The target was a PAS domain-containing protein from Brevundimonas.

Target sequence: MFHADTHLLIDHWTRLSRRPGVVADVPDRNSFHPDALGLRLPRLFMAEVAADGCSLRTTGSWIESFHGTSLSRRPLTTLWRDSSQAMVTAAVTQSVREARPVVIKAAIGLSGDLIEVTLAPLRSASGLIDRIVGLYAPLSTLAFGDGDSRLLSGRICIGVGHSGRAPLSLAAVDGRRIA

Starting minibinder sequence: SWKQMNKEEFIEFIKKFMEENGLRKTADKLEKRLKSSSDDFRITINEDSTLEYLLEDVIDLFVD

Backbone model:
Amino acid sequence: MFHADTHLLIDHWTRLSRRPGVVADVPDRNSFHPDALGLRLPRLFMAEVAADGCSLRTTGSWIESFHGTSLSRRPLTTLWRDSSQAMVTAAVTQSVREARPVVIKAAIGLSGDLIEVTLAPLRSASGLIDRIVGLYAPLSTLAFGDGDSRLLSGRICIGVGHSGRAPLSLAAVDGRRIA
Amino acid sequence: SWKQMNKEEFIEFIKKFMEENGLRKTADKLEKRLKSSSDDFRITINEDSTLEYLLEDVIDLFVD
């Protein structure tokens, strides 16, 4: 179903979410140790969710090489084509609201090579679910061009595992029943 | 444009889509697989996807 590295992140996150003392199935950021991802660390990022959007805080060196630029403090959506940015915003919202990992199946720029981008929610010291850990998992070996900038194009986004924060209102109010 | 669906909505959507494209047997297999799983999910798809891309992505997600 998913790339092995996508499964590894999801399984690791899920294991942390089941530990005693975890609130609403979302692990504390401080319990997430990036070195558990081993050789995948260069493809890992951390983002912060705030009122003005989701911005990158730390970004693995592979991801910066892949996009061809430094990514510190960049809004996450700017790594995606304009047509995919609403989907990425919705994916972050879904991950936080549903307290679950979200996997985005995407294509890379003009080449159309496939990549999975996984988002998983983490709780900051404030107690808010306002951190995202993410992973890039390319489905094939990529040829990097020096200095090339690549944008991602979303194809499918799916939330995985159980939802820890189900909506409480009737479906007729949730917009799934908008006529 | 993007369409978000729960599991039940997705089953109805993909079954209709596959049947309209001559893939009834595949739609029946996929429906059985999804209904046999207790997993709850929400999926977002691009409504403007081509037949090949949508089928490729759905088969990759749900069919081994």

Every structure and every effect on binding described here was predicted by computer rather than measured.

The first mutant was Glu9→Arg + Asp57→Asn. Glu9, in the binder's first helix, only grazed target Arg176, whereas Asp57, in its third helix, lay against target Arg155 and Ile156 and formed a salt bridge, a pairing of opposite charges, with the arginine. Relative to the running best, here the starting design, the edits greatly weakened the predicted association with the target. No reliable bound arrangement emerged. Asparagine resembles aspartate in shape but lacks its charge, so a lost salt bridge was a plausible cause, although the two edits could not be judged separately.

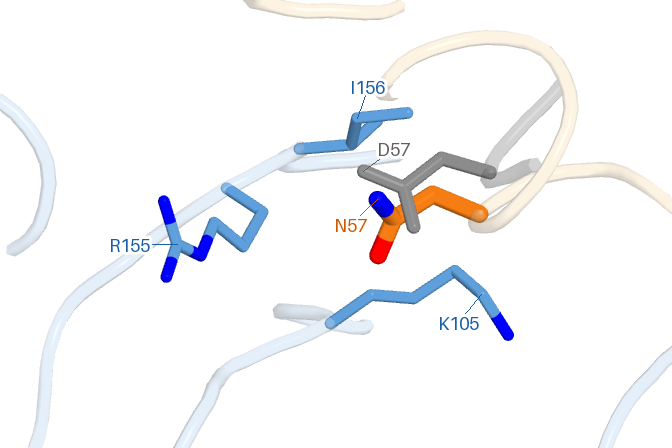
Asp57→Asn with target Lys105, Arg155 and Ile156, showing the old side chain in gray, the new one in orange and target residues in blue. Only one of the repeated predictions is pictured each time, with dashes for its possible hydrogen bonds; the text counts only contacts that most of the models share.

Tyr53→Asp + Leu61→Ile changed two residues of the third helix. Tyr53 had rested on target Arg155, and Leu61 on target Phe2, Lys105 and Ile156. This mutant, set against the running best, was a stronger predicted binder, and both edits were carried forward. The binder shifted on the target, with Asp53 adding a salt bridge to Arg155, while Ile61 kept the leucine's partners and gained a backbone hydrogen bond to target Met1. Another negative charge beside the arginine may have helped, but either edit could have produced the gain.

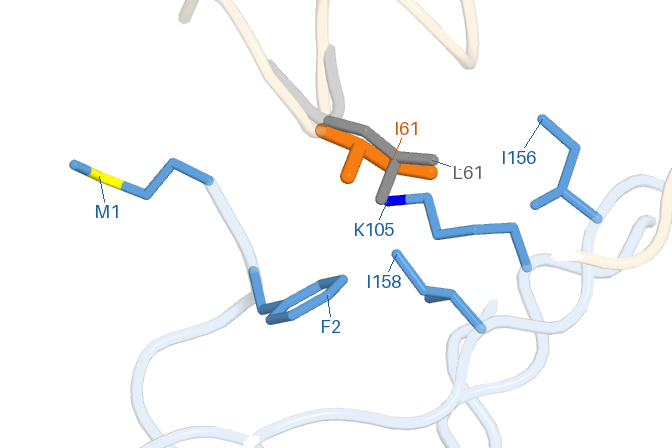
Leu61→Ile with target Met1, Phe2, Lys105, Ile156 and Ile158.

Val58→Arg + Asp60→Tyr altered the same helix. Val58 had scarcely reached target Ile156. Asp60 had a backbone hydrogen bond to target Met1 and a salt bridge to target Lys105, while lying near the target's similarly charged Glu116. Introducing the pair brought a steep decline in predicted binding, and it was discarded. The complex could not be modelled with confidence, so any explanation was tentative: Lys105 had lost a charged partner, and two larger side chains may have been hard to accommodate.

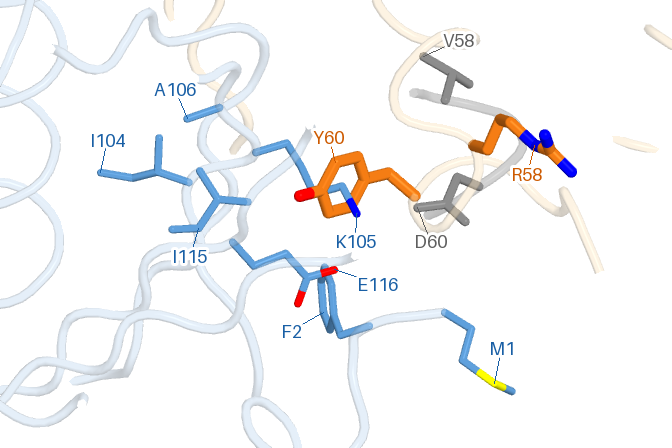
Val58→Arg + Asp60→Tyr overlaid on the earlier design's pose, with target residues including Met1, Phe2, Lys105 and Glu116.

Asp57→Tyr replaced only the aspartate that touched target Ile156 and paired with target Arg155. Placed in the running best, it shifted computed binding very unfavorably and left no trustworthy pose. With no second edit involved, the loss belonged to position 57, which probably needed a small, negatively charged side chain facing the arginine.

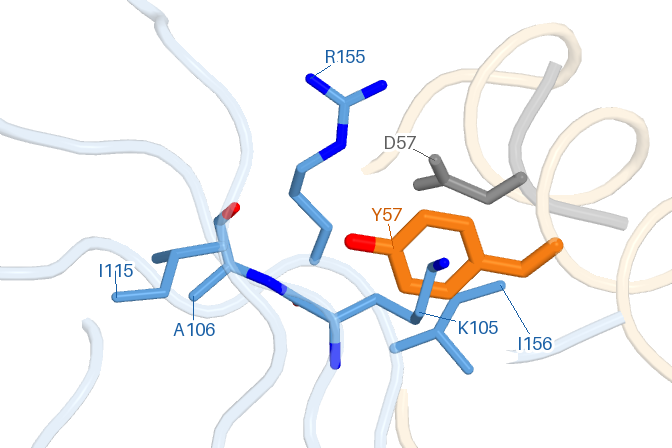
Asp57→Tyr overlaid on the earlier design's pose, with target residues including Lys105, Arg155 and Ile156.

Arg42→Gly + Asp57→Val removed that same partner of Arg155 along with an arginine in the binder's second strand. Arg42 had formed a salt bridge with target Glu98 and a backbone hydrogen bond with target Gly159. Computed against the running best, the outcome was strongly negative for binding. Gly42 kept only the backbone bond, and Val57 touched target Ile156 and Ile158. The binder moved, its Trp2 losing target Ser83, Met87 and Gly154 while its Asn46 and Ser49 found new contacts. Removing two salt bridges at once probably cost more than those contacts repaid.

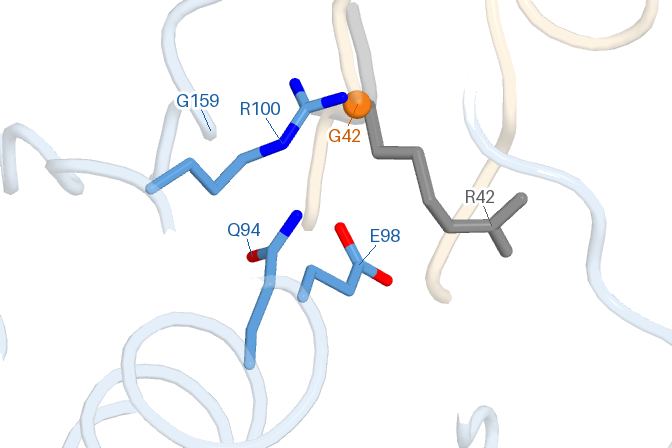
Arg42→Gly with target Gln94, Glu98, Arg100 and Gly159.

Next came Ala27→Gly + Thr44→Ile. Ala27, in the second helix, had no lasting contact with the target, while Thr44, in the second strand, was hydrogen bonded backbone to backbone with target Cys157. Predicted binding by this mutant surpassed that of the running best, and both edits were kept. Ile44 preserved the backbone bond and added side-chain contacts with target Ala90 and Cys157. Elsewhere, binder Ile61 gained target Ile158 and lost its bond to target Met1. Isoleucine, like threonine, is branched near the backbone and suits a strand, but it offers more nonpolar surface. That was the likelier source of the gain, although Gly27, still without a steady contact, could have acted through the fold.

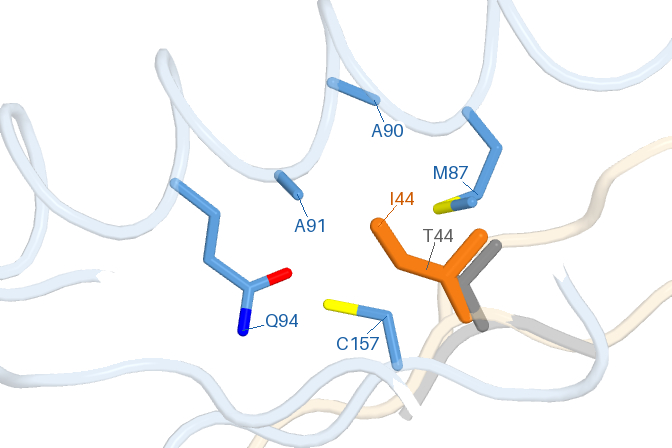
Thr44→Ile with target Met87, Ala90, Ala91, Gln94 and Cys157.

Phe62→Tyr added a hydroxyl to a third-helix ring that leaned on target Ile158. Relative to the running best, the edit greatly weakened the modelled association. Tyr62 still touched Ile158, but the pose changed: binder Phe41 lost that isoleucine, and binder Trp2 traded target Ser83 and Gly154 for Ala86 and Ala90. A polar group may have been poorly tolerated in this nonpolar patch, with effects that spread across the interface.

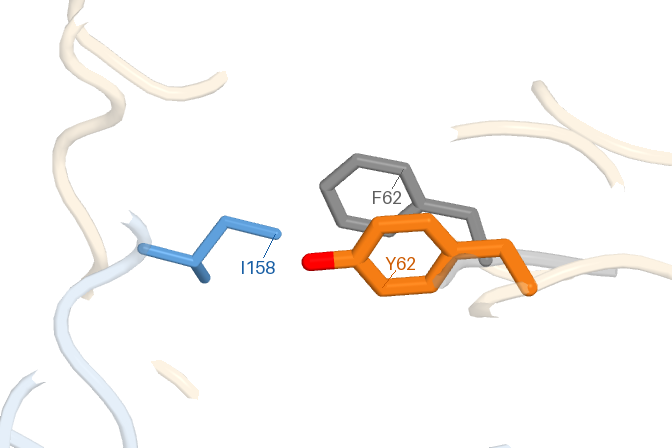
Phe62→Tyr beside target Ile158.

In Gln4→Lys + Asp53→Ser, the first-strand glutamine had been hydrogen bonded to target Gln94, and the aspartate had paired with target Arg155. Set against the running best, the mutant was predicted to be a much weaker binder. In the shifted pose, Lys4 found no consistent partner and Ser53 offered Arg155 a hydrogen bond in place of the salt bridge. Either loss could have mattered.

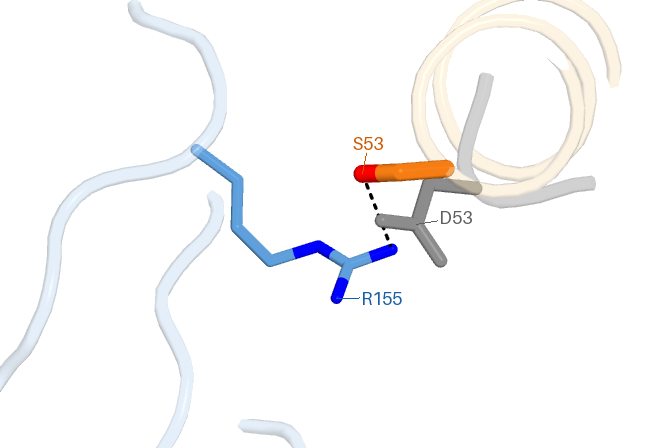
Asp53→Ser beside target Arg155.

Ile45→Thr + Glu56→Asp changed a second-strand residue lying on target Ile156 and a third-helix residue salt-bridged to target Arg155. Introducing them gave a decline in expected binding. Thr45 still met Ile156, but the shorter Asp56 made no steady target contact. Threonine's smaller, more polar side chain may have covered Ile156 less well, though the effect of each edit remained unresolved.

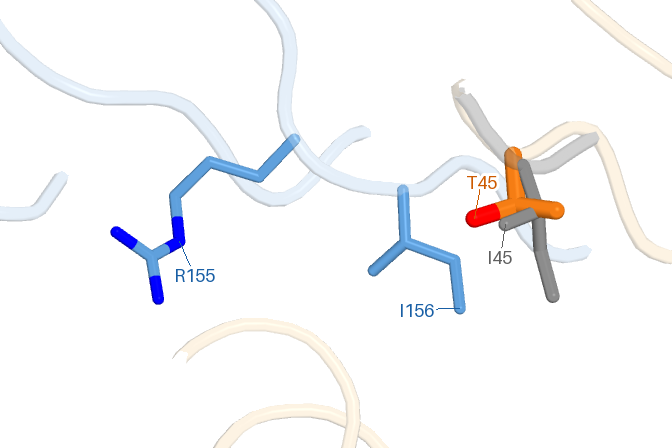
Ile45→Thr with target Arg155 and Ile156.

Arg42→Tyr replaced the arginine that paired with target Glu98 and made hydrogen bonds through its backbone to target Gln94 and Gly159. When placed in the running best, it shifted predicted binding unfavorably. The tyrosine kept the Gly159 bond and spread over target Gln94, Glu98, Arg100 and Gly159, and binder Asp40 even gained a salt bridge to Arg100. The broader contact apparently did not make up for losing the positive charge opposite Glu98.

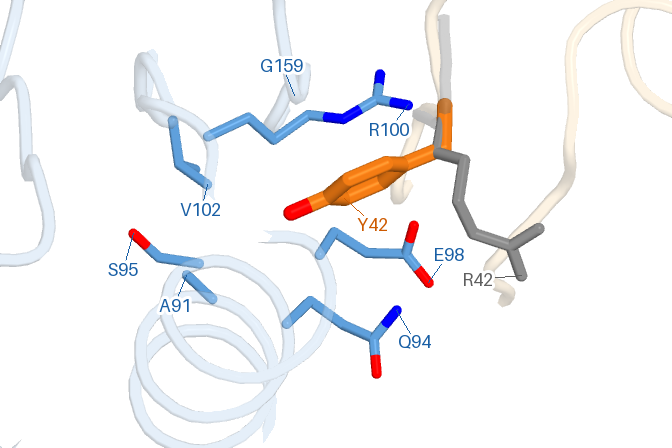
Arg42→Tyr, with the old binder overlaid on the new pose, among target residues including Gln94, Glu98, Arg100 and Gly159.

Glu56→Tyr + Asp60→Leu took away the salt bridges these acids made to target Arg155 and Lys105, respectively. The computed outcome against the running best was sharply negative for binding. Tyr56 had no stable partner, Leu60 retained only the backbone bond to target Met1, and binder Phe41 came off target Ile158. Both mutants lacking Asp60 had now fared badly, suggesting that its charge mattered, but each carried a second edit.

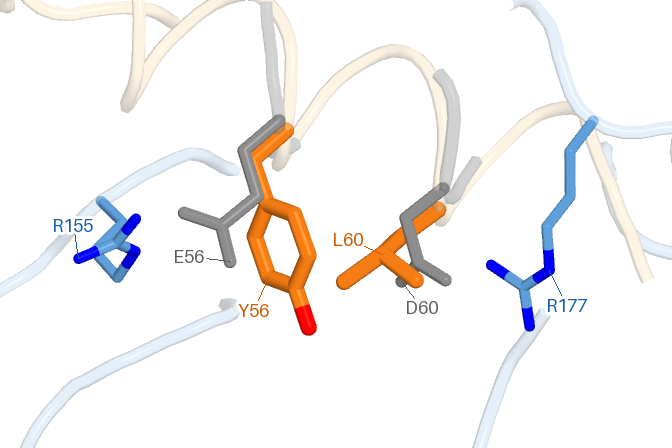
Glu56→Tyr + Asp60→Leu, with the old binder overlaid on the new pose, and target Arg155 and Arg177.

Glu56→Trp changed that glutamate partner of target Arg155 on its own. Modelled binding by this mutant trailed that of the running best. Trp56 made no persistent contact with the target. The contacts did not settle the reason, but a large aromatic ring with nothing on the target to cover may have suited the position less than a flexible, charged side chain.

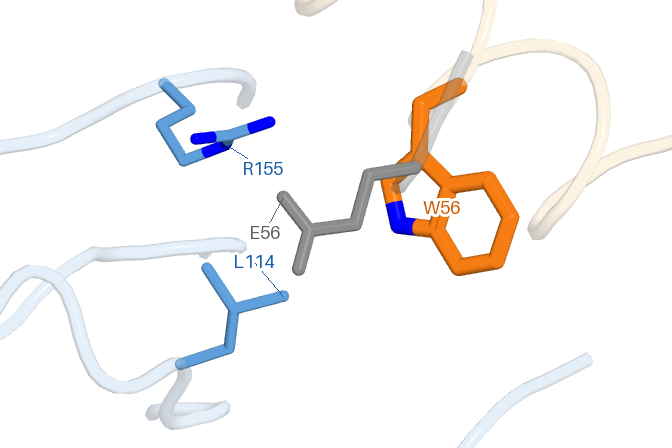
Glu56→Trp with target Leu114 and Arg155.

Ile43→Val trimmed one carbon from a second-strand side chain that touched target Ile156 and Ile158. Relative to the running best, it did not appreciably alter the predicted association, and Ile43 was retained. Val43 reached only Ile158, while neighboring binder Ile44 picked up target Ala91. A slightly smaller branched, nonpolar residue seemed to serve about as well.

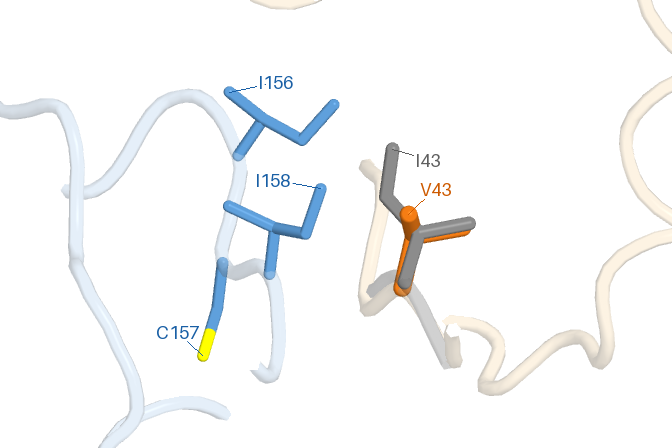
Ile43→Val with target Ile156, Cys157 and Ile158.

Glu56→Lys reversed the charge of the glutamate that bridged to target Arg155. Set against the running best, this mutant was computed to be a stronger binder, and the edit was carried forward. Lys56 had no steady target contact, so the contacts did not explain the gain. The salt bridge was evidently dispensable, and its loss alone could not account for the tryptophan result. Lysine may have eased repulsion among the binder's nearby Asp53, Asp57 and Asp60, as aspartate, tyrosine and tryptophan could not.

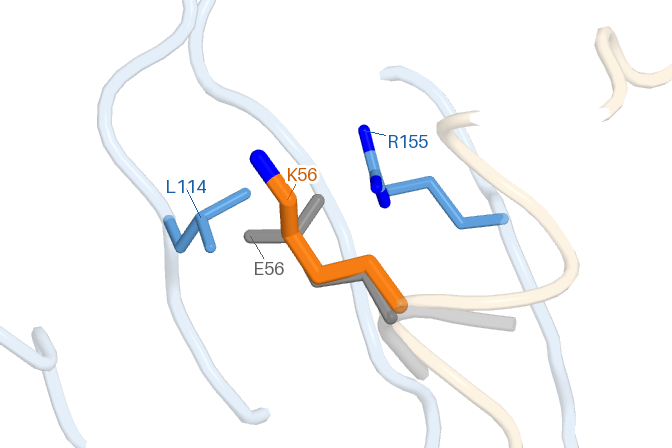
Glu56→Lys with target Leu114 and Arg155.

In Trp2→Phe + Phe41→Pro, the first-strand tryptophan had been hydrogen bonded to the backbone of target Ser83 and nestled against target Ser84, Met87, Gly154 and Arg155. Binder Phe41, in a loop, had touched target Ile158. Predicted binding by the mutant fell far behind that of the running best. The binder's new Phe2 lay against target Ala86, Met87 and Ala90, and Pro41 only brushed target Arg100, Ile158 and Gly159. Phenylalanine lacks tryptophan's hydrogen-bonding ring nitrogen, while proline has little reach and constrains the backbone, so either edit may have been costly.

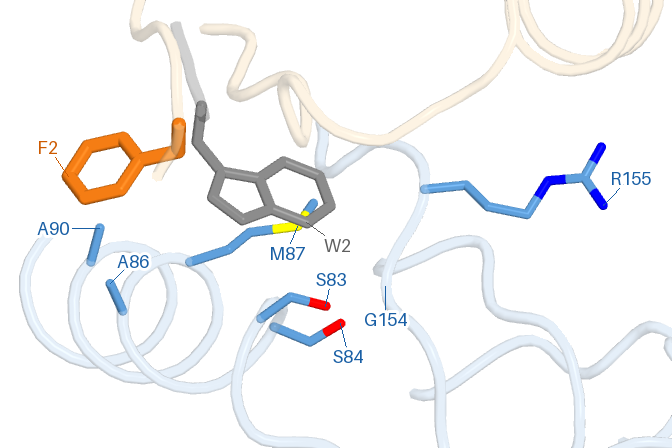
Trp2→Phe with target Ser83, Ser84, Ala86, Met87, Ala90, Gly154 and Arg155.

The best design overall carried Ala27→Gly + Thr44→Ile + Tyr53→Asp + Glu56→Lys + Leu61→Ile. It was predicted to bind far better than the starting design, with a confidently modelled interface.

Final sequence: SWKQMNKEEFIEFIKKFMEENGLRKTGDKLEKRLKSSSDDFRIIINEDSTLEDLLKDVIDIFVD

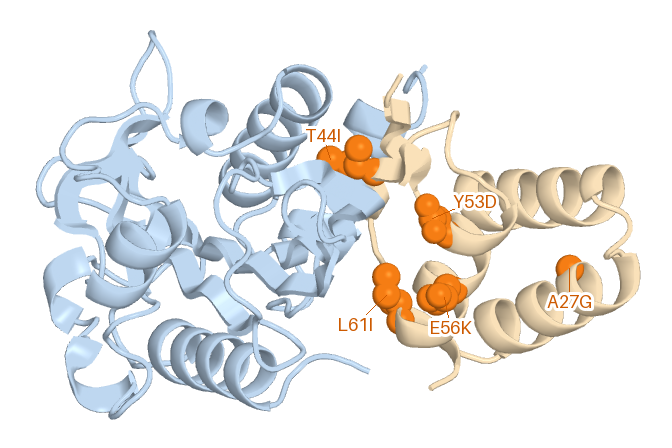
The final complex, with the target in pale blue, the binder in pale orange and side chains that differ from the start as orange spheres.

The predictions favored a binder whose second strand paired with the target's backbone at Cys157 and Gly159, with nonpolar side chains around that pairing. Binder Phe41, Ile43, Ile45, Ile61 and Phe62 covered target Ile156 and Ile158, with valine tolerated at 43, and binder Ile44 reached target Ala90. Trp2 supplied both a broad ring and a hydrogen bond to target Ser83.

Around this core they favored complementary charges: arginine at binder position 42 for target Glu98, aspartates at 53 and 57 for target Arg155, and aspartate at 60 for target Lys105. Single edits supported Arg42, Asp57 and Phe62, whereas the case for positions 2, 41, 44, 45, 53, 60 and 61 rested on contacts and paired edits. Position 56 did best as lysine, despite giving up a salt bridge. The predictions disfavored aromatic rings at 42, 56 and 57, a hydroxyl on the ring at 62 and, less certainly, removal of the negative charge at 53 or 60.